The target is dihydrodiol dehydrogenase from Actinomycetes; the sequence shown may be one domain of it.

Target sequence: MKPVGEPITVANEFTEVVVQRVDTRNGSRLLITAPRTGQSISLDALEVEALTWQNPRTLAAMVGNSRAPLLPDEPEGRDDGLA

Starting nanobody, numbered straight along the chain: QVQLQESGGGLVQAGGSLRLSCAASERLSDFFVMGWFRQGPGKEREFAAAIELVVDITYYADSVKGRFTISRDNDKNTVYLQMNSLKPDDTAVYYCAADDNIDGVNVRRPKSYKYWGQGTQVTVSS

Predicted complex (target, then binder):
Amino acid sequence: MKPVGEPITVANEFTEVVVQRVDTRNGSRLLITAPRTGQSISLDALEVEALTWQNPRTLAAMVGNSRAPLLPDEPEGRDDGLA
Amino acid sequence: QVQLQESGGGLVQAGGSLRLSCAASERLSDFFVMGWFRQGPGKEREFAAAIELVVDITYYADSVKGRFTISRDNDKNTVYLQMNSLKPDDTAVYYCAADDNIDGVNVRRPKSYKYWGQGTQVTVSS
């Protein structure tokens, strides 16, 4: 994957988010990184478009429940014998 | 297919320095993140440092901030951990880890990493 353009920082007194467009062979994605927590996610065009259908109450609910996904993570087997 | 090989471990006096290397079998641009985890005697594996290779953001555990520096050399497909001002509590097996997934990861969590090296021992004597 390749970064395109300069990263954009969105910040206030509580948090910082770095946004970077990346190009993959399957199209453009928006890489969103929260450096203070180490959380990151990338969104494709459909996922970014889905945000435009949300309303301010939905976004406020997400911020009110921050640090957790609204739906639980699925169990995964990528914890490769560390136990 | 992906292989990670650590080197540079050993025995060092407290206050000393070591530089660990992690050579990858793939180009660093194939990964989203590479990091270092460590496991001391009788302890769980814990995060030490990581670098996001797309945006060049570095992360450190509070216990190593200011003493450890993570860096990379793309031409050698290698990530480094420079460890200064070493303490006996830094004694551990240090593991290199990498992942190519950019969806919903936390760079501080071992389960976010798909690929792991075999580990290199660092022993800090008083």

Every structure here, and every gain or loss in binding, is a computed prediction, not a laboratory measurement.

What happens when S29P in CDR1 is combined with Y59V in CDR2? In the template, meaning the best design so far, the binder's S29 only grazes the target's M1, while Y59 lies against the target's P35 and G38.

The modelled interaction stays about the same, so the template is kept. P29 has no lasting contact with the target, but V59 still covers P35 and G38. Elsewhere, the binder's R108 gains a hydrogen bond to the backbone of the target's R36, and E52 loses its hydrogen bond to the target's T33. Valine is smaller than tyrosine but still nonpolar, which may be enough beside a proline.

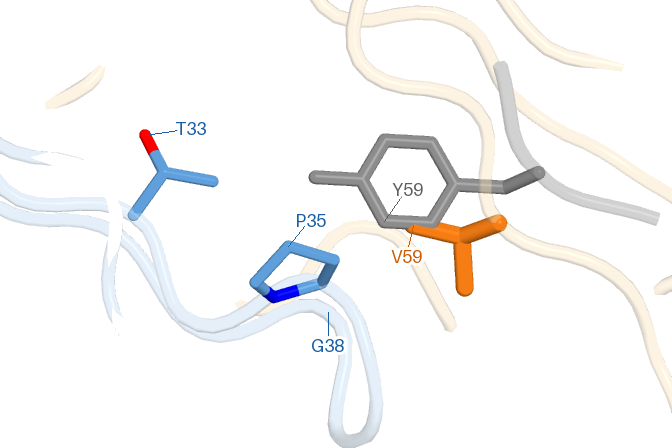
Close-up of Y59V, with the old side chain in gray, the new one in orange and the target's T33, P35 and G38 in blue. Here and below, any dashes link polar atoms that lie close in one sampled model; the text counts only contacts that most of the models share.

Does Y59 tolerate leucine, if R109 in CDR3 becomes glutamate at the same time (Y59L, R109E)? Y59 again starts against the target's P35 and G38, and R109 brushes the target's Q39.

There is no real change in the modelled interaction, and the template stands. L59 keeps P35 but not G38, and E109 touches nothing steadily. Around them, the binder's E52 now packs against T33, N106 against G38, and R108 hydrogen-bonds to the backbone of P35. Leucine, like valine, probably offers P35 enough nonpolar surface.

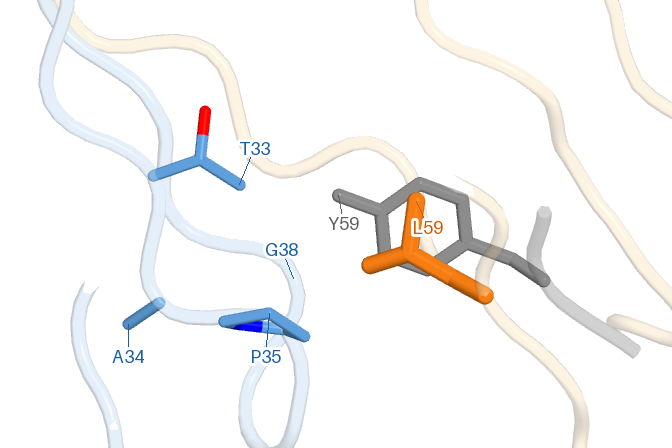
Close-up of Y59L near the target's T33, A34, P35 and G38.

What if F32 in CDR1 and E52 in CDR2 both become smaller polar residues (F32N, E52T)? F32 packs on the target's L31 and S40, and E52 hydrogen-bonds to T33.

The modelled interaction holds level, and the template carries on unchanged. N32 shifts its contact to the target's M1, while T52 has no steady partner. The binder's V55 picks up T33, but N106 loses its hydrogen bond to the backbone of T37. Contacts won and lost may roughly cancel, though the pair can't be separated.

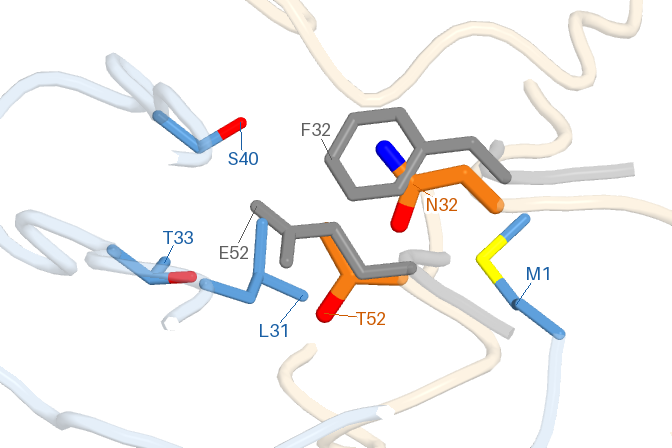
Close-up of F32N and E52T with the target's M1, L31, T33 and S40.

Can CDR2 use one more carbon at position 55, through V55L? In the template, V55 packs on the target's Q20.

The modelled interaction gets stronger, and the design with L55 becomes the new template. L55 keeps Q20 and also reaches the target's P7, while the binder's F32 now touches M1 as well. The swap stands alone, so the gain belongs to it. The likely reason is size: the longer nonpolar side chain covers more of the target.

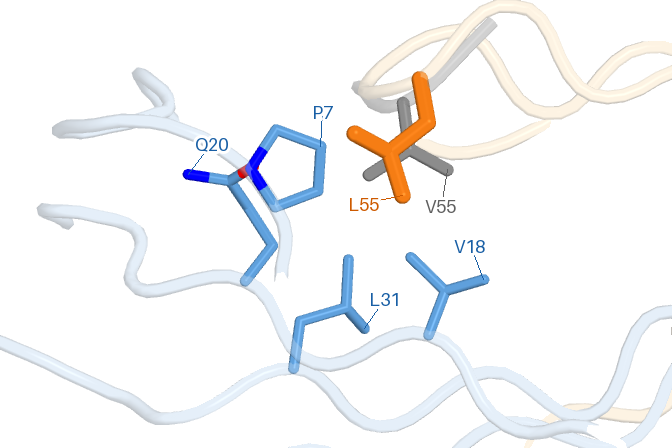
Close-up of V55L with the target's P7, V18, Q20 and L31.

What do D99E and V105F do together in CDR3? D99 has no steady contact with the target. V105 is held by hydrogen bonding between its own backbone and that of the target's S40.

The modelled interaction neither gains nor loses noticeably, so the template remains. F105 keeps the backbone pairing with S40, and E99 still touches nothing. Backbone bonding doesn't depend directly on the side chain, which may be why phenylalanine is accepted here.

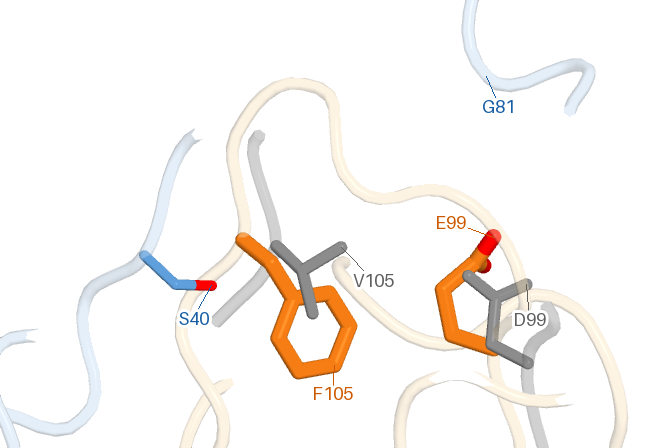
Close-up of V105F and D99E with the target's S40 and G81.

Does an aromatic residue help at position 109 of CDR3 (R109Y)? R109 has no lasting contact with the target in this template.

The answer is a flat one: the modelled interaction is essentially unchanged, and the template stays. Y109 finds no steady contact either. A side chain that isn't engaged before or after the swap probably has little to contribute.

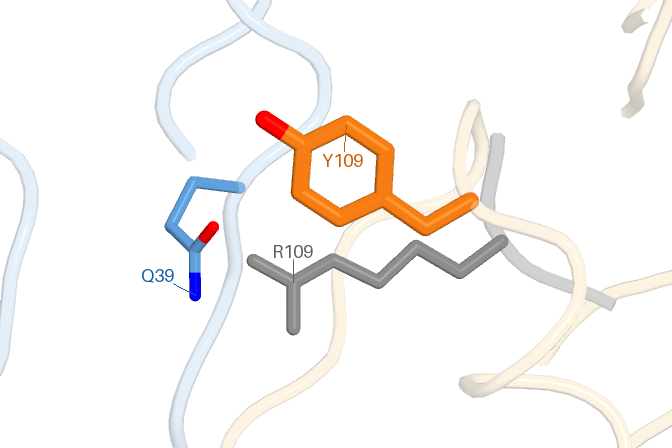
Close-up of R109Y beside the target's Q39.

If extra length was useful at 55, is it useful next door, in V54I? V54 in CDR2 packs on the target's M1, P3 and L31.

On its own, this swap leaves the modelled interaction about where it was, and the template isn't replaced. I54 keeps all its old neighbors and adds the target's V22, but F32 lets go of M1. The added nonpolar contact may simply be offset by that loss.

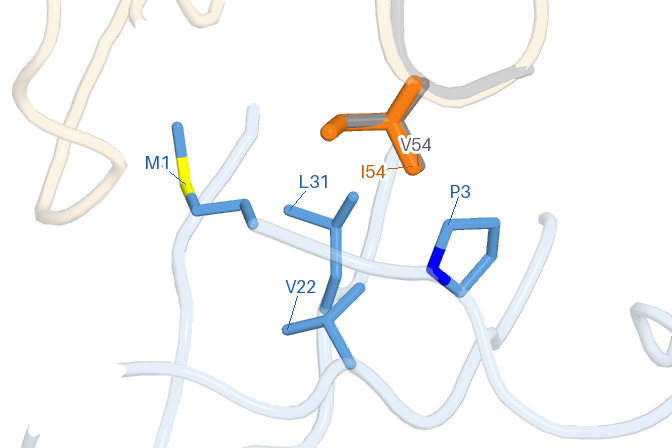
Close-up of V54I with the target's M1, P3, V22 and L31.

Can E52 in CDR2 give way to lysine (E52K)? E52 carries a negative charge and hydrogen-bonds to the target's T33.

The modelled interaction gets much weaker, and the template is kept. K52 can't be placed reliably, so its contacts are unknown. Losing the hydrogen bond is a poor explanation by itself, since T52 lost it too in a design that held level. The reversal of charge is the likelier cause.

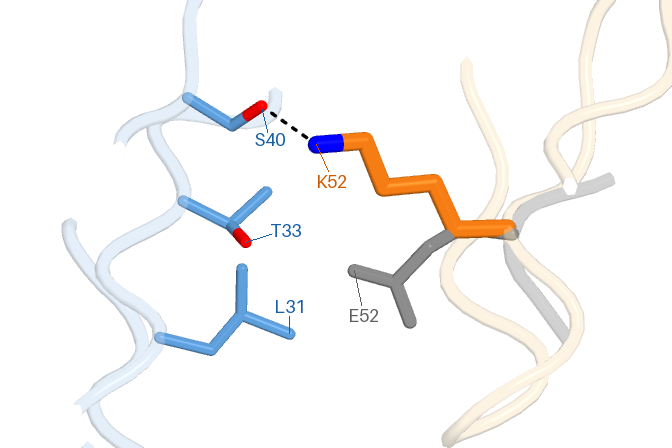
Close-up of E52K near the target's L31, T33 and S40.

What about a nonpolar residue at 52, with a positive charge added in CDR1 (S29R, E52L)? S29 just grazes the target's M1, and E52 again holds T33 by a hydrogen bond.

The modelled interaction gets weaker, so the template doesn't move. Neither new side chain settles into a dependable position. Leucine can't replace the side-chain hydrogen bond, which may matter, but R29 arrives in the same design and the two effects can't be told apart.

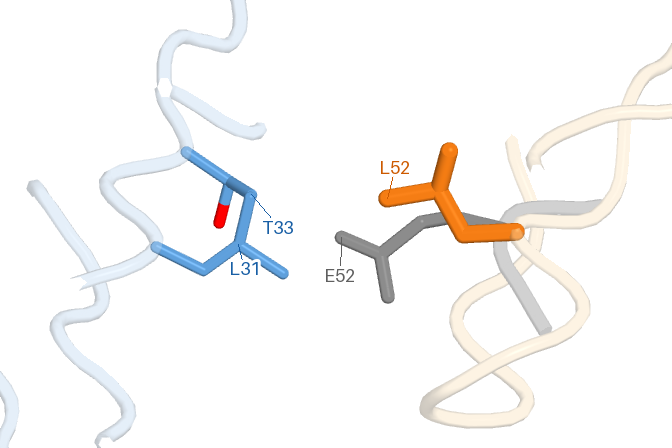
Close-up of E52L with the target's L31 and T33.

How does the site respond when F32L, L55Y and D100M are made at once? F32 packs on the target's M1, L31 and S40, L55 covers P7 and Q20, and D100 in CDR3 skims M1.

This design fares badly: the modelled interaction gets much weaker, and the template survives. None of the new side chains has a trustworthy position. Y55 is bulkier and more polar than the leucine it replaces, so it may not fit the same place, but the blame can't be assigned among the swaps.

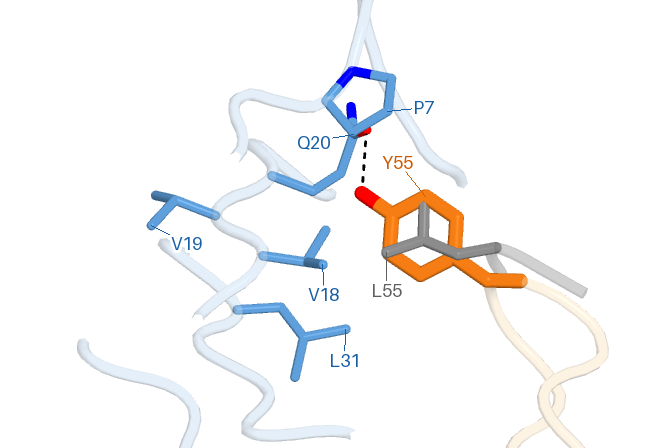
Close-up of L55Y with the target's P7, V18, V19, Q20 and L31.

Does the valine at 107 in CDR3 also benefit from becoming leucine (V107L)? V107 pairs backbone to backbone with the target's G38 and packs against it.

Here the modelled interaction gets weaker, and V107 is retained in the template. L107 keeps the backbone hydrogen bond but loses the packing on G38, and the binder's L55 loses P7. With no other swap present, the cost is leucine's own. Its extra bulk is probably a poor match for this spot.

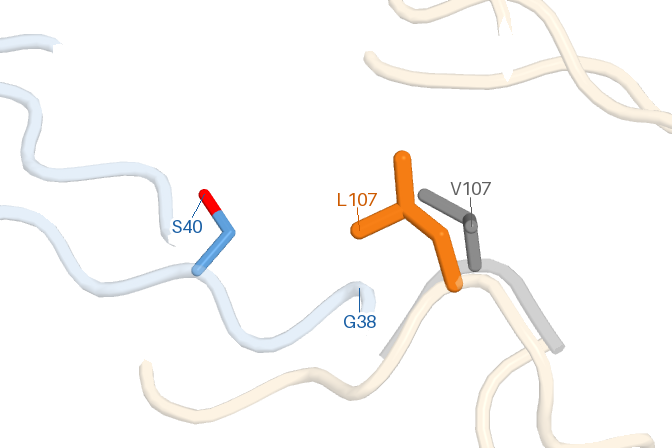
Close-up of V107L with the target's G38 and S40.

Can swaps away from the target matter? This design combines F31L in CDR1 with D99E and S112D in CDR3, and none of the original residues has a steady contact with the target.

The modelled interaction gets stronger, and all three swaps enter the template. L31 of the binder merely grazes the target's M1, while E99 and D112 touch nothing. The backbone of the binder's V105 gains a hydrogen bond to S40. These contacts don't really explain the improvement, and nothing shows which swap matters.

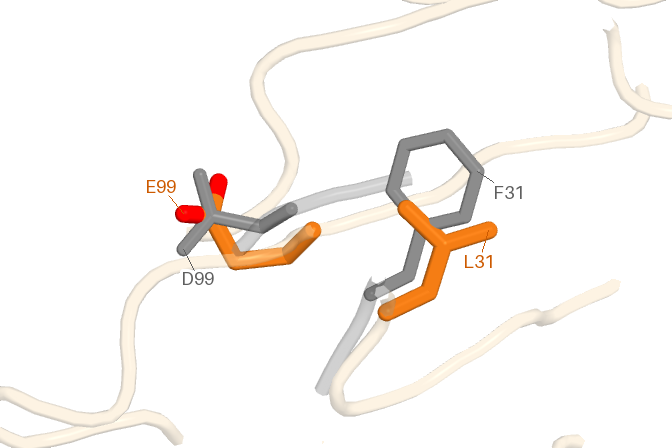
Close-up of F31L and D99E, with no target residue close enough to be drawn.

What if V54Q in CDR2 is joined by D103V and V107M in CDR3? V54 packs on the target's M1 and L31, D103 lightly meets R29 and S42, and V107 both packs on G38 and pairs with its backbone.

The modelled interaction gets weaker, leaving the template as it was. Q54 keeps M1 but not L31. V103 pairs backbone to backbone with S42, and M107 keeps its backbone bond while losing its packing. N106 also lets go of the backbone of T37. Removing D103's negative charge near the positive R29 may contribute, though the design doesn't isolate it.

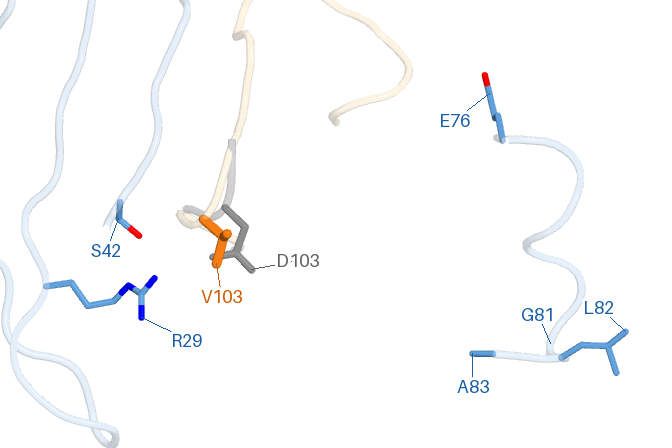
Close-up of D103V with the target's R29, S42, E76, G81, L82 and A83.

How much does F32 matter when it shrinks to serine, with R108 in CDR3 becoming valine (F32S, R108V)? F32 covers the target's M1, L31 and S40, and R108 brushes T37.

The modelled interaction gets weaker, and the template is kept. Neither S32 nor V108 has a steady contact. The binder's V54 gains P3, I102 gains L31, and G104 pairs with the backbone of S40. Against that, L55 loses P7, and the backbones of I102 and V105 lose hydrogen bonds to S42 and S40. Serine is probably too small to fill in for phenylalanine, whereas N32 earlier still reached M1; R108V may also play a part.

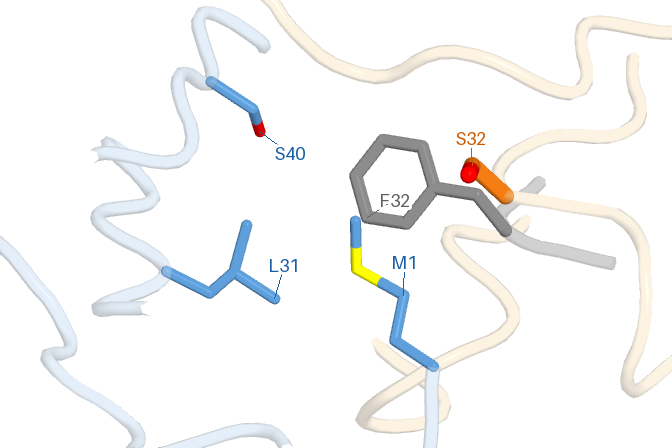
Close-up of F32S with the target's M1, L31 and S40.

Can Y59R make up for changes in CDR3, when D103L and N106S come with it? Y59 packs on the target's P35 and G38, and D103 lightly touches R29 and S42. The side chain of N106 hydrogen-bonds to Q39 and to the backbone of T37, and also packs on Q39.

The modelled interaction gets much weaker, so the template holds. Yet R59 forms hydrogen bonds to the backbone of P35 and R36 and packs on both, and the binder's I57 gains T33. L103 still only skims its neighbors, now including I41, and S106 keeps just the hydrogen bond to Q39. New bonds at 59 evidently don't rescue the design. One plausible cost is the loss of D103's charge beside R29, but the swaps remain entangled.

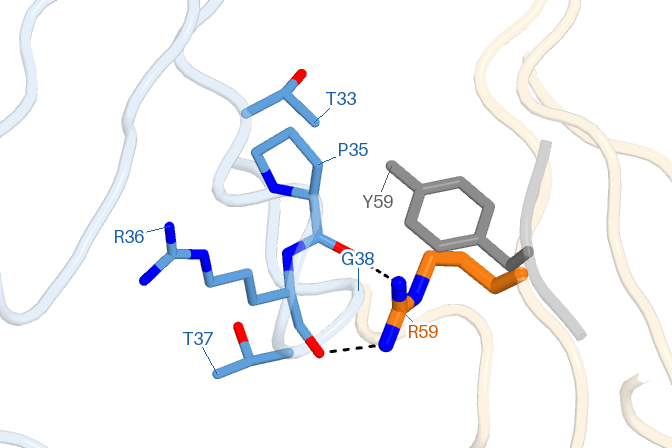
Close-up of Y59R with the target's T33, P35, R36, T37 and G38.

What happens if V54I and V105F, each seen before in other designs, are made together? V54 packs on the target's M1 and L31, and V105 is joined to S40 by backbone hydrogen bonds.

The modelled interaction gets stronger, and both swaps join the template. I54 now covers M1, P3, V22 and L31, and F105 keeps its bonds to S40, although F32 loses S40. More nonpolar surface at 54 may help. Still, V54I alone left an earlier template level, as did V105F beside D99E, so the credit stays with the pair.

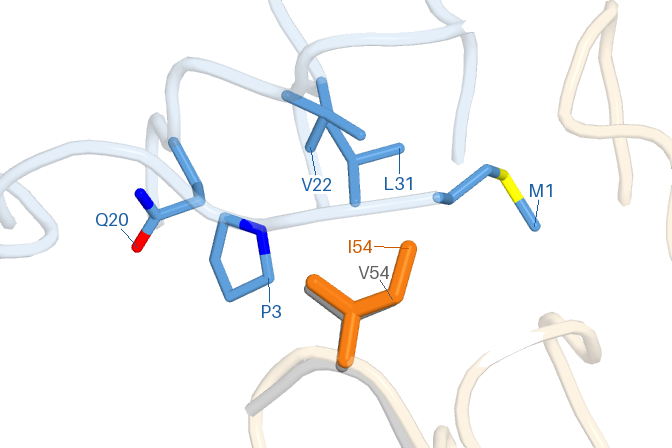
Close-up of V54I with the target's M1, P3, Q20, V22 and L31.

Does the glycine at 104 in CDR3 have room for a side chain (G104L)? G104 lightly touches the target's S40, I41 and S42.

It does: the modelled interaction gets stronger, and L104 enters the template. The new side chain packs on I41, and the binder's D103 now pairs backbone to backbone with S42. This swap is made alone, so the gain is its own. The likely reason is that leucine gives the nonpolar I41 a nonpolar partner that glycine can't supply.

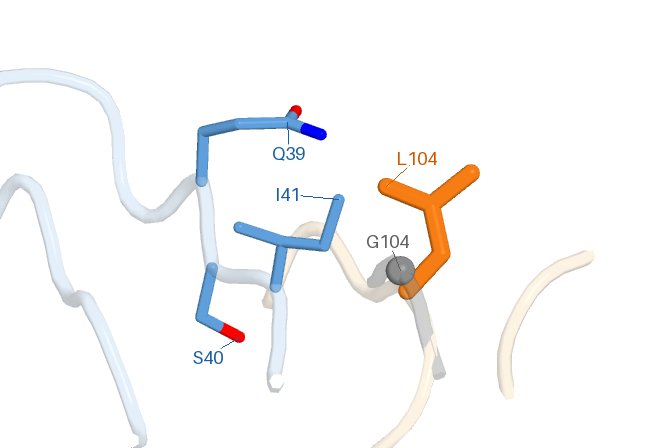
Close-up of G104L with the target's Q39, S40 and I41.

Can this stretch of CDR3 be made more polar at 105 and altered on both sides of V107 (F105N, N106H, R109L)? F105 bonds to S40 through its backbone, N106 holds Q39 and the backbone of T37 through its side chain, and R109 brushes Q39.

The modelled interaction gets much weaker, and the template is unchanged. No new side chain has a reliable position, so the contacts can't say what fails. Histidine differs from asparagine in size and shape, and may not keep the same hydrogen bonds, but the other swaps could be just as responsible.

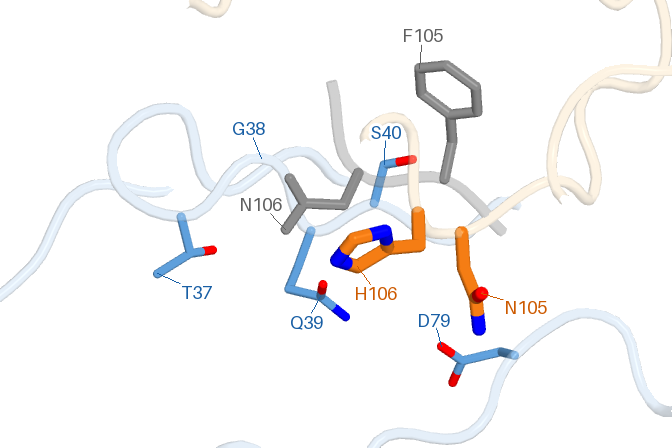
Close-up of F105N and N106H with the target's T37, G38, Q39, S40 and D79.

The best design overall is therefore the one completed by G104L. It carries F31L, V54I, V55L, D99E, G104L, V105F and S112D, and its modelled interaction is much stronger than that of the starting nanobody.

Final nanobody sequence: QVQLQESGGGLVQAGGSLRLSCAASERLSDLFVMGWFRQGPGKEREFAAAIELILDITYYADSVKGRFTISRDNDKNTVYLQMNSLKPDDTAVYYCAAEDNIDLFNVRRPKDYKYWGQGTQVTVSS

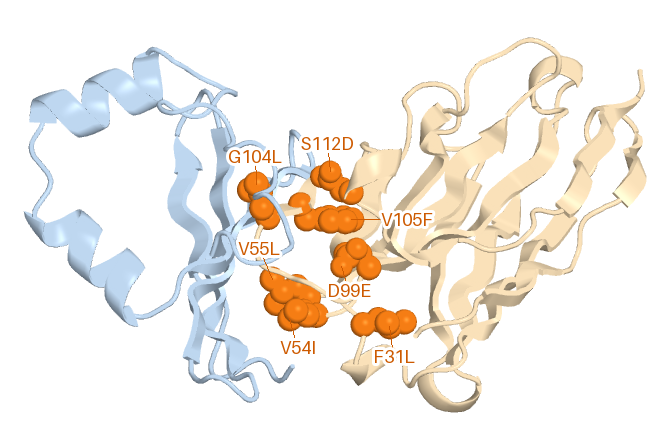
The whole final complex, with the target in pale blue, the binder in pale orange and the side chains that differ from the start as orange spheres.

What, then, does this target want from a binder? The predictions favor nonpolar side chains in CDR2, facing the target's M1, P3, P7, Q20 and V22. Leucine at 55 is the clearest case, because it helps alone. Isoleucine at 54 is favored only in company with F105. I57, on P35, is never varied, so its needs are untested. Position 59 accepts tyrosine, valine or leucine, while arginine appears only in a much weaker design.

In CDR3, the backbone of residues 102 to 107 runs along the target's G38, S40 and S42, and the side chains need to respect that pairing. Leucine at 104 is favored for I41, and valine at 107 over the bulkier leucine. Keeping D103 near R29 and N106 near T37 and Q39 looks prudent, since every design that replaces either one weakens, though always with other swaps present. Position 105 takes valine or phenylalanine; asparagine is seen only in a failing combination.

The plainest thing to avoid is a positive charge at 52, where lysine alone does great harm. Threonine there is tolerated alongside N32, while leucine comes in a weaker design. At 32, phenylalanine is the safer choice, but the evidence is mixed. Finally, the gain from F31L, D99E and S112D is a reminder that some predicted improvements have no visible explanation at the interface.